Exploring a minibinder against a DUF469 family protein

The target is a DUF469 family protein from Betaproteobacteria, or possibly one domain of it. Its site centres on a glycine-rich strand, flanked by a helix of nonpolar and acidic residues and by an arginine-rich region near the N-terminus.

Target sequence: MIQPPSQRQLARWNRRQRKKHHAGEFQELGFAFRLGLAQPLDQAQLDAFMDAAIDMFEAHGLEVGGGWASQSASGFVSAAKGSVTEAQRAAVLAWLQAWPGVAQVRVGELQDAWYGEFDDWDEDRAG

Starting minibinder, 76 residues: EPYILFFSGSKDILKKFPEAKSLEELEEVYEEAKRVFRELFRKHFGEPDEEGERAIEEYVEWLYERAKRELEEAAQ

In silico complex, binder last:
Amino acid sequence: MIQPPSQRQLARWNRRQRKKHHAGEFQELGFAFRLGLAQPLDQAQLDAFMDAAIDMFEAHGLEVGGGWASQSASGFVSAAKGSVTEAQRAAVLAWLQAWPGVAQVRVGELQDAWYGEFDDWDEDRAG
Amino acid sequence: EPYILFFSGSKDILKKFPEAKSLEELEEVYEEAKRVFRELFRKHFGEPDEEGERAIEEYVEWLYERAKRELEEAAQ
């Protein structure tokens, strides 16, 4: 029986990702996201979501790294070149909110003034 | 159900699983996928720890077993 990593493990990997982008040589801004589903996706639905989401990110010049655990996905969005803009963040949020079956979406703030948000993101997901 | 790794850059390797036409090809895809997902994990999450290595291996093995079943069904 395969045991998936916990949401706390995923959150730890996502936090490392955020710190990497914040502390990088050229400081490349990005944003975290979390989404929850109304019910689990079957294999075909998951494949379709992943394909569509990756295509959407690429169409905006963005990249994503994250994971799926149970009925939630979370990760970090970065620009393929440079920093993510607020317009790109808004477009991603809107697209994710519009995807059928998505119950909740939360996106983090852009910017190097993420001072208090580095510590708080996990606590909001604990539930 | 495995933990599903969700990375930009994964589409090319993921589509190779259903495209494999023999068990020999599928074994090659499996080994390639482990390398690719390790690189993607490193790019996005940083160097994998013990849990990260497990997540990579379990997800790729799940993809492999899914594709292997389809090959076996096609052979009947």
């Amino acid at each position: 029986m395969i045991q998936p990593p916990s949401q706390r493990q995923l959150a730890r990997w996502n936090r490392r990702q955020r710190k990497k982008h914040h502390a990088g040589e050229f400081q490349e801004l990005g944003f975290a996201f979390r989404l929850g589903l109304a019910q689990p996706l079957d294999q075909a639905q998951l494949d379709a979501f992943m394909d569509a989401a990756i295509d959407m990110f690429e169409a905006h010049g963005l990249e994503v790294g994250g994971g799926w655990a149970s009925q939630s996905a979370s990760g970090f969005v970065s620009a393929a070149k440079g920093s993510v803009t607020e317009a790109q963040r808004a477009a991603v949020l809107a697209w994710l909110q519009a995807w059928p079956g998505v119950a909740q979406v939360r996106v983090g703030e852009l910017q190097d003034a993420w001072y208090g948000e580095f510590d708080d993101w996990d606590e909001d997901r604990a539930g | 159900e495995p933990y599903i790794l969700f990375f930009s850059g994964s589409k090319d390797i993921l589509k190779k699983f259903p495209e494999a036409k023999s068990l020999e090809e599928l074994e090659e895809v499996y080994e390639e996928a482990k390398r690719v997902f390790r690189e993607l994990f490193r790019k996005h999450f940083g160097e994998p720890d013990e849990e990260g290595e497990r997540a990579i291996e379990e997800y790729v093995e799940w993809l492999y077993e899914r594709a292997k079943r389809e090959l076996e069904e096609a052979a009947q």

All structures and binding effects described here are computed, not measured.

In the starting model, the binder's Ile4, Phe6 and Ser8 form backbone hydrogen bonds with the target's Trp68, Gly66 and Val64, respectively. Each variant is built on the best design so far and compared with it.

Is F6Q + S8Y predicted to bind better, worse or the same as the start? Far worse. Binder Phe6 originally rests against target Met50, Ala53, Ile54 and Val64, with Ser8 beside target Glu63, but the variant cannot be placed reliably. Polar glutamine may suit that greasy patch poorly, or tyrosine may crowd the strand.

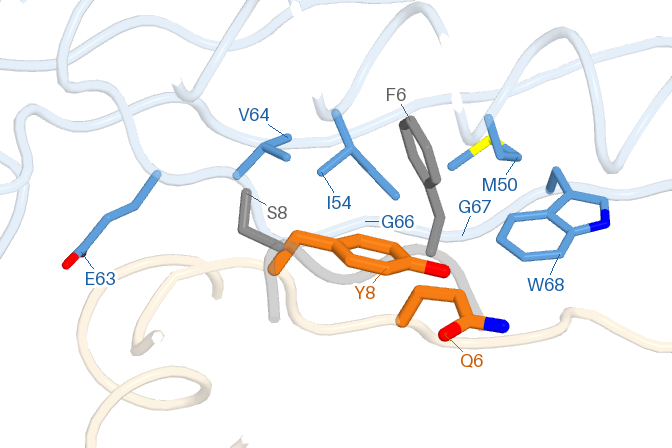
F6Q + S8Y near target Met50, Ile54, Glu63 and Val64, with old side chains gray, new ones orange and target residues blue. These views use one predicted model apiece and draw its polar contacts as dashes; the discussion ignores those that don't recur across predictions.

Is Y3L + F6L + K15R expected to bind less well? No, better, and all three substitutions carry forward. Binder Leu3 keeps tyrosine's contacts with target Pro5, Trp13, Gly67 and Trp68, giving up Ala69 and a hydrogen bond to Gly67. Binder Leu6 loses only target Ala53, and position 15 makes no lasting contact either way. Leucine may fit more comfortably, but the contacts do not explain the gain.

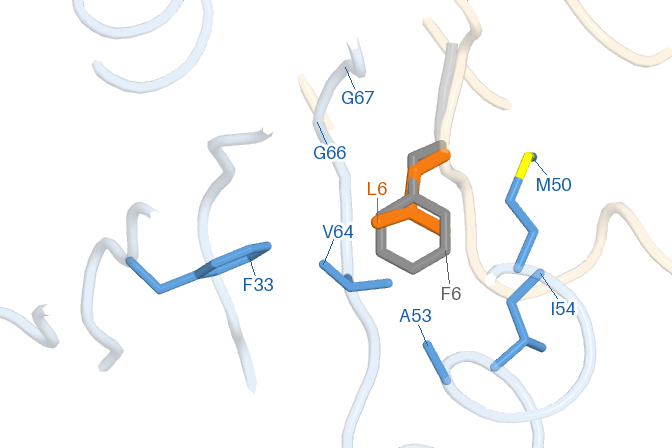
F6L beside target Met50, Ala53, Ile54 and Val64.

Does G9R + E51N impair predicted binding? Yes, severely. Binder Arg9 gains a salt bridge with target Glu63, while Asn51 loses glutamate's faint contacts with target Gln9, Arg12 and Trp13. The loop may need glycine's flexibility, or the negative charge at 51 may help.

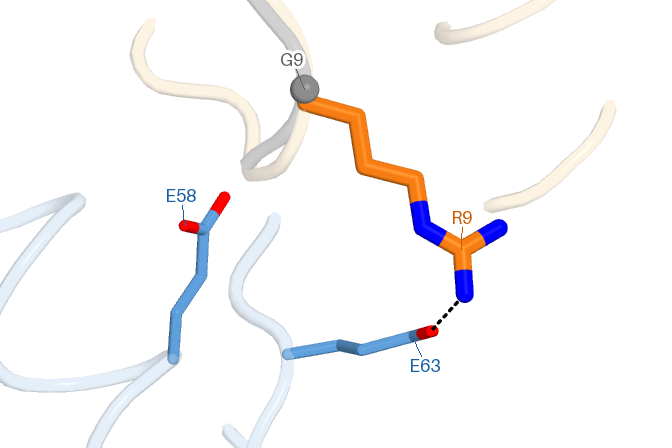
G9R with target Glu58 and Glu63.

Will D49W + R66Y let the binder engage more strongly? No, the prediction is much weaker binding. Binder Trp49 lies against target Trp13 and Arg16, and packing grows elsewhere, but the salt bridges from binder Asp49 to target Arg16 and binder Arg66 to target Asp47 disappear. The added packing apparently cannot replace those charge pairs.

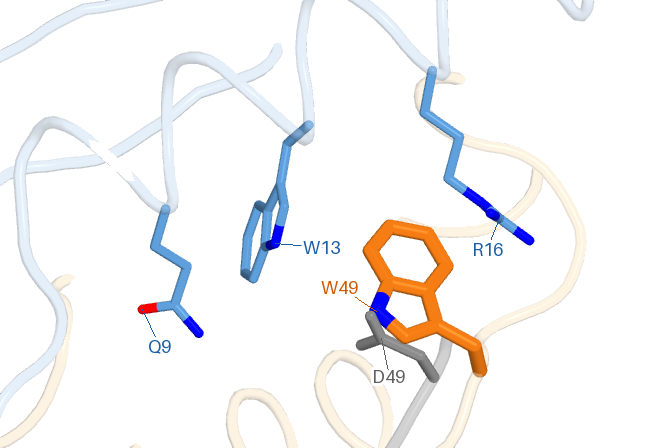
D49W near target Gln9, Trp13 and Arg16.

Does F45L + E51Y come out better, worse or the same in predicted binding? About the same, so it is not kept. Binder Leu45 retains target Gly65 but loses Trp13 and Asn14, and Tyr51 finds no stable partner. At this stage, neither the ring at 45 nor the charge at 51 seems indispensable.

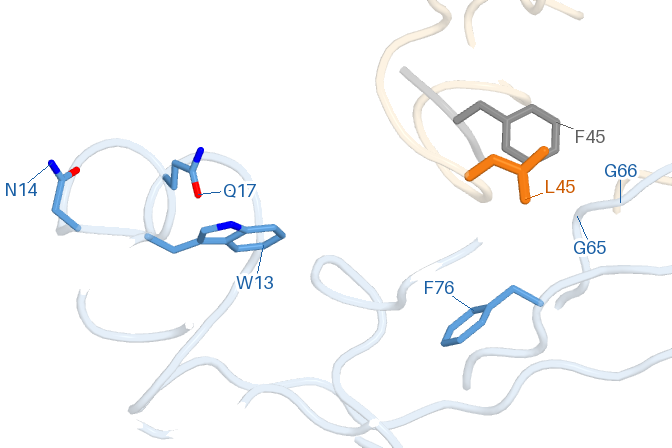
F45L near target Trp13, Asn14 and Gly65.

Is F7L + H44L + F45N modelled to bind less well? Yes, far less well. Binder Phe7, His44 and Phe45 all meet target Gly65, and with them replaced, no convincing complex emerges. Since leucine is tolerated at 45, asparagine's polarity is one suspect, though the other substitutions could be responsible.

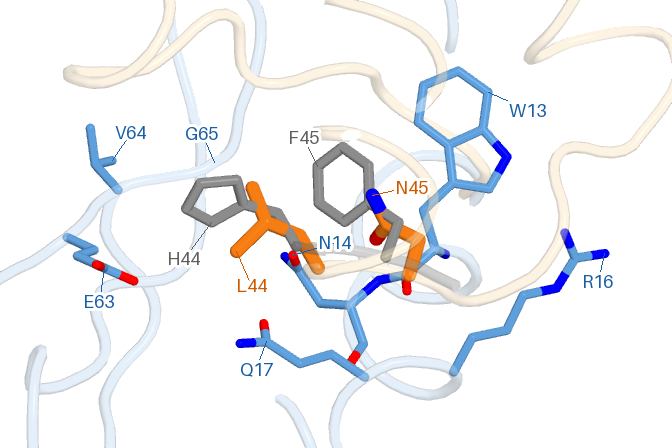
H44L + F45N overlaid on the earlier pose, near target Trp13, Glu63, Val64 and Gly65.

Does I4V + L14I + F41Y harm computed binding? Yes, greatly. Binder Val4 keeps isoleucine's contacts with target Leu46, Met50 and Trp68, and position 14 stays out of contact. Binder Tyr41 loses phenylalanine's packing against target Trp13. That loss may matter, as may altered packing within the binder.

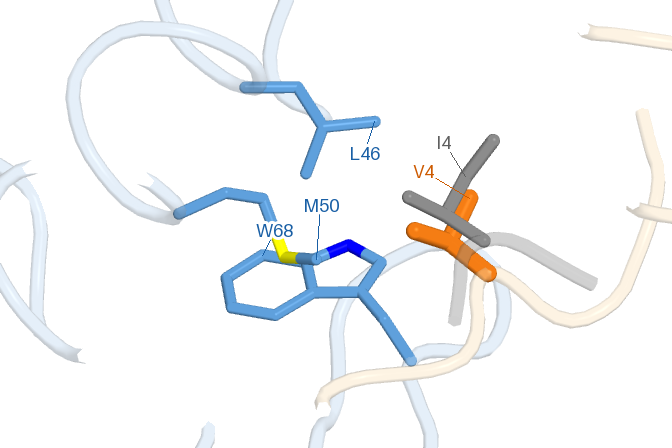
I4V against target Leu46, Met50 and Trp68.

Will G9E + E51R + E58R strengthen the predicted interaction? No, it becomes far weaker. These binder positions previously make slight contact at most, yet the variant has no dependable placement. Arginine at 51 could repel target Arg12, and losing binder Gly9 could again strain the loop.

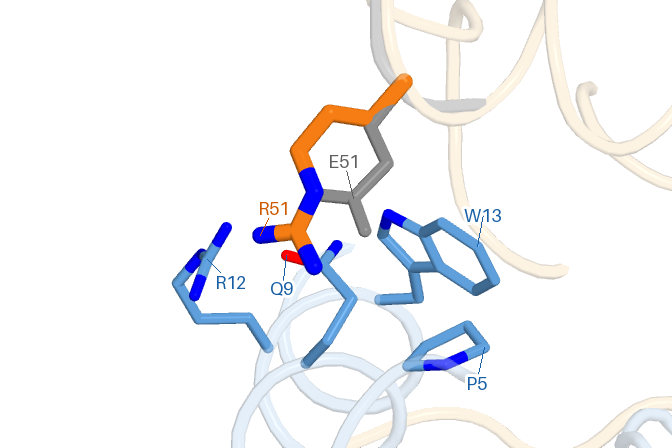
E51R overlaid on the earlier pose, near target Gln9, Arg12 and Trp13.

Is D49Y + E51V + Y59V expected to bind better, worse or equally well? Much worse, and its bound arrangement is uncertain. Removing binder Asp49 again takes away the charged partner of target Arg16. Binder Tyr59 only grazes target Met50, so shrinking it may matter more to the binder's own fold.

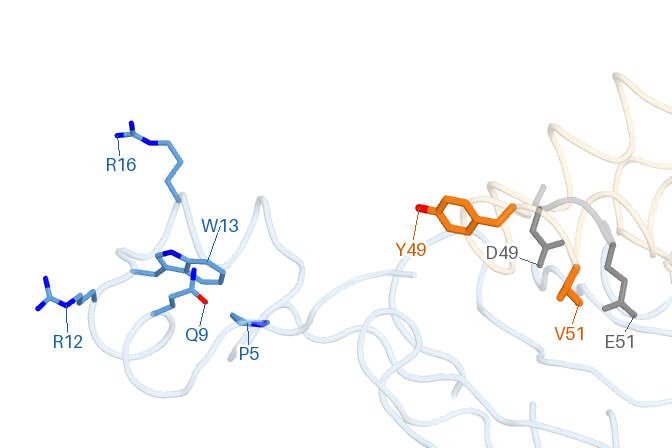
D49Y + E51V near target Arg12, Trp13 and Arg16.

Does I4S + L6M bind less well in the prediction? Yes, less well. Binder Met6 keeps leucine's partners, and both positions retain their backbone hydrogen bonds, but Ser4 no longer reaches target Leu46. Small, polar serine probably covers this nonpolar surface poorly, although its effect is not isolated.

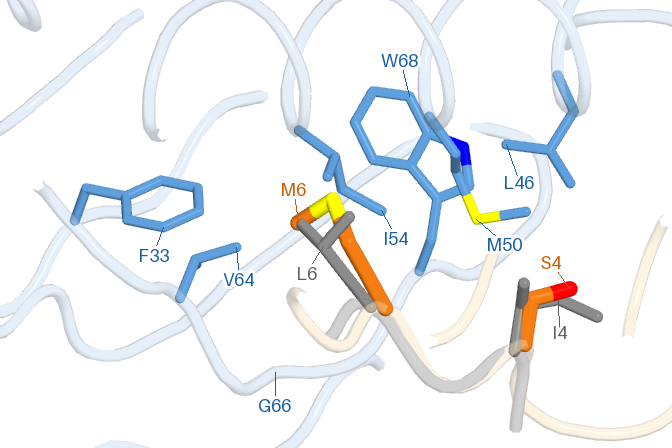
I4S + L6M near target Leu46, Met50, Ile54 and Trp68.

Does F7V + G52L impair modelled binding? No, it improves it, giving a new best design so far. Binder Leu52 settles against target Trp13, which glycine scarcely reaches, while Val7 only skims target Gly65, where phenylalanine packed. Binder His44 gains hydrogen bonds to the backbone of target Gly65 and Phe76, and binder Leu3 reaches target Ile2. These gains seem to outweigh losing binder Leu6's contact with target Met50 and binder Lys43's salt bridge with target Glu63. Neither substitution can be credited alone.

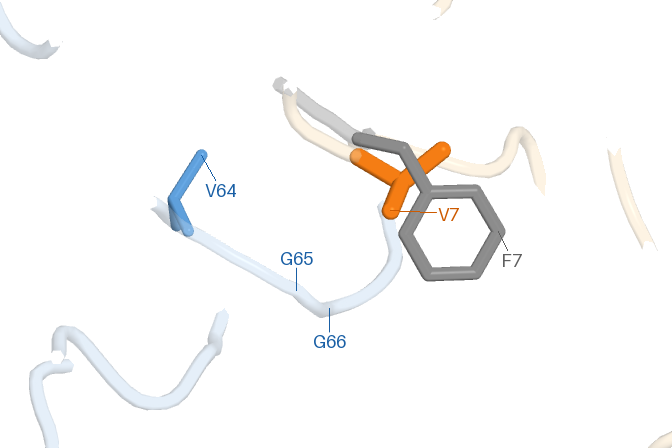
F7V beside target Val64, Gly65 and Gly66.

Will S8D + F45I give a stronger predicted hold? No, a far weaker one, with no clear binding position. Binder Ser8 sits against target Glu63, which could repel aspartate. Binder Phe45 now touches target Trp13, Asn14, Gly65 and Phe76, a niche that branched isoleucine may fit badly.

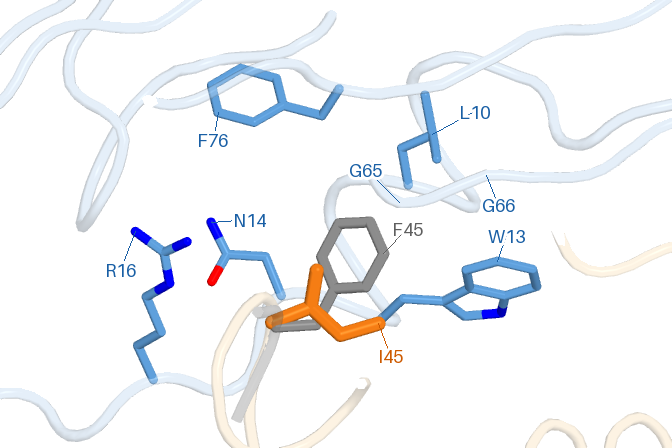
F45I overlaid on the earlier pose, near target Trp13, Asn14, Gly65 and Phe76.

Is computed binding better, worse or unchanged with L3A + L52G + W62Y? Far worse. Binder Ala3 retains only target Pro5, and Gly52 gives up leucine's packing against target Trp13. Binder Tyr62 adds a hydrogen bond to target Gln43, apparently too little to offset the lost nonpolar contact.

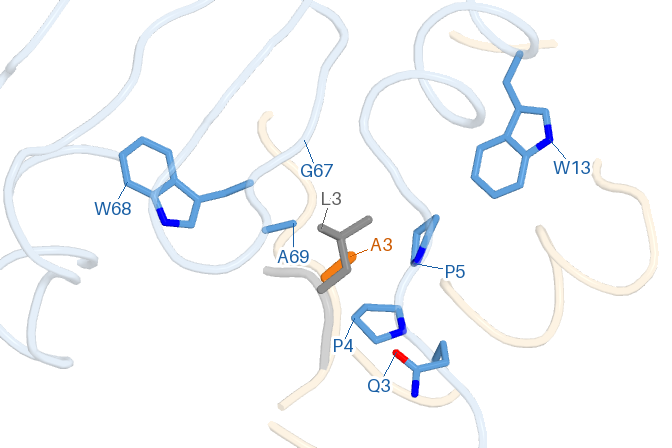
L3A near target Pro5, Trp13, Gly67 and Trp68.

Is F41S + R66Q predicted to bind less well? Yes, by a wide margin. Binder Ser41 no longer reaches target Trp13, and neutral Gln66 loses the salt bridge to target Asp47. Binder His44 also loses its newly gained hydrogen bonds. Any of these losses could contribute.

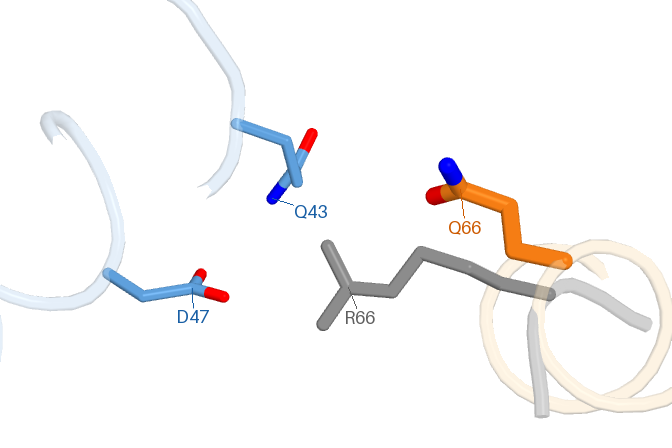
R66Q with target Gln43 and Asp47.

Does V7P + A33G + L52G impair expected binding? Yes, sharply, and the complex cannot be modelled with confidence. Proline may distort the binder's pairing strand, while glycine at 33, outside the interface, may loosen a helix. The binder also loses the Leu52 side chain that covers target Trp13.

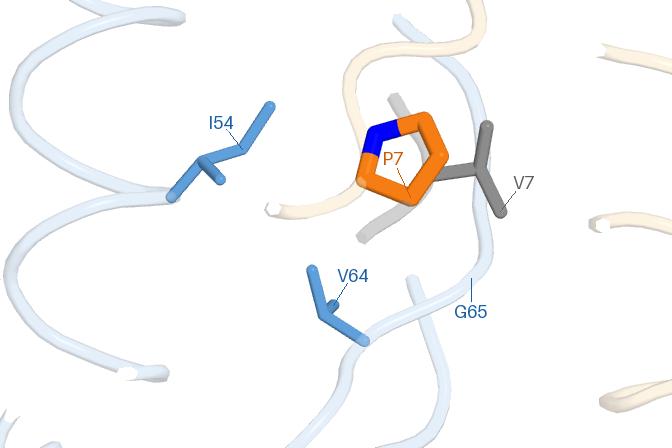
V7P overlaid on the earlier pose, beside target Ile54, Val64 and Gly65.

Will E1I + F45H + E51D make the binder engage more strongly? No, it is predicted to bind far more weakly, without a trustworthy placement. Binder Glu51 by now forms hydrogen bonds with target Gln9 and Trp13 and a salt bridge with Arg12, which shorter aspartate may struggle to reach. Histidine may also be too polar to replace binder Phe45.

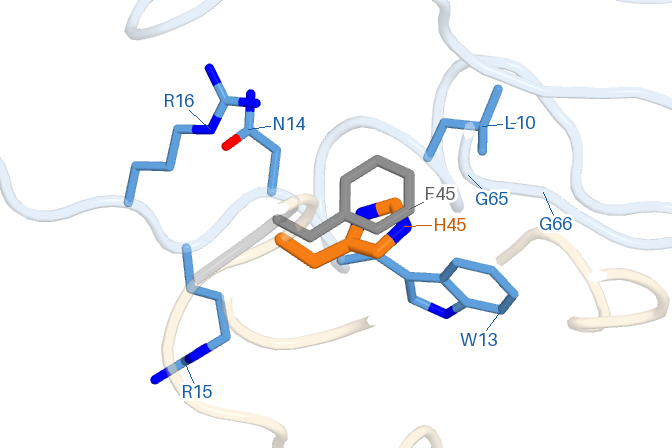
F45H overlaid on the earlier pose, near target Trp13, Asn14, Arg15 and Arg16.

Is V7F + H44F expected to bind less well? Yes, less well. Binder Phe7 regains its packing with target Gly65, and Phe44 still lies along target Glu63, Val64 and Gly65. However, histidine's hydrogen bonds vanish, the binder shifts, and its Leu3 leaves target Ile2 and Pro5. The target backbone here probably favors a side chain that can hydrogen bond.

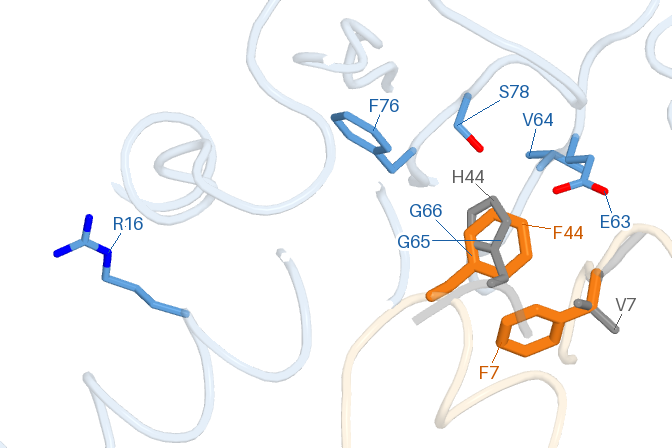
V7F + H44F near target Glu63, Val64, Gly65 and Phe76.

The best design overall carries Y3L + F6L + F7V + K15R + G52L. It is predicted to bind better than the start, with a confidently modelled interface.

Final sequence: EPLILLVSGSKDILRKFPEAKSLEELEEVYEEAKRVFRELFRKHFGEPDEELERAIEEYVEWLYERAKRELEEAAQ

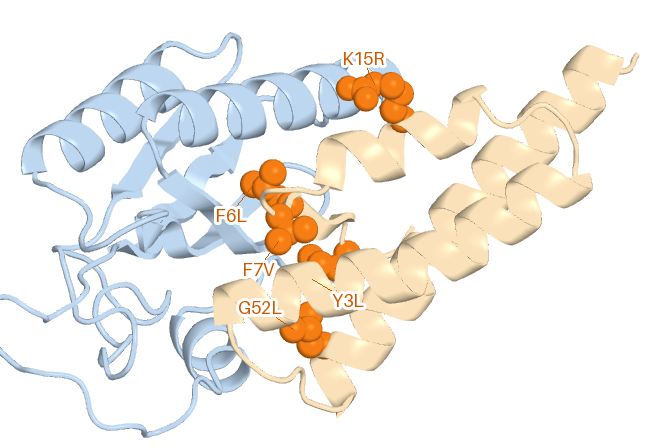
The final complex, with the target pale blue, the binder pale orange and side chains that differ from the start as orange spheres.

What does this target want? Because substitutions always come in groups, preferences at single positions are inferences. The predictions favor a binder that pairs its backbone with the target strand through positions 4, 6 and 8. Nonpolar Ile4 covers target Leu46, Met50 and Trp68, Leu6 covers target Ile54 and Val64, and small, neutral Ser8 fits beside target Glu63.

They also favor surrounding target Trp13 with hydrophobic side chains, here the binder's Leu3, Phe41, Phe45 and Leu52. Polar contacts complete the interface: binder His44 bonds to the target backbone, while binder Lys11, Glu51 and Arg66 pair with target Asp55, Arg12 and Asp47, respectively.

The predictions disfavor variants that put small or polar residues at the hydrophobic positions, insert proline into the strand, or replace the binder's Gly9, Asp49 or Arg66. An added salt bridge is no guarantee, since several variants gain one with target Glu63 and still fare worse.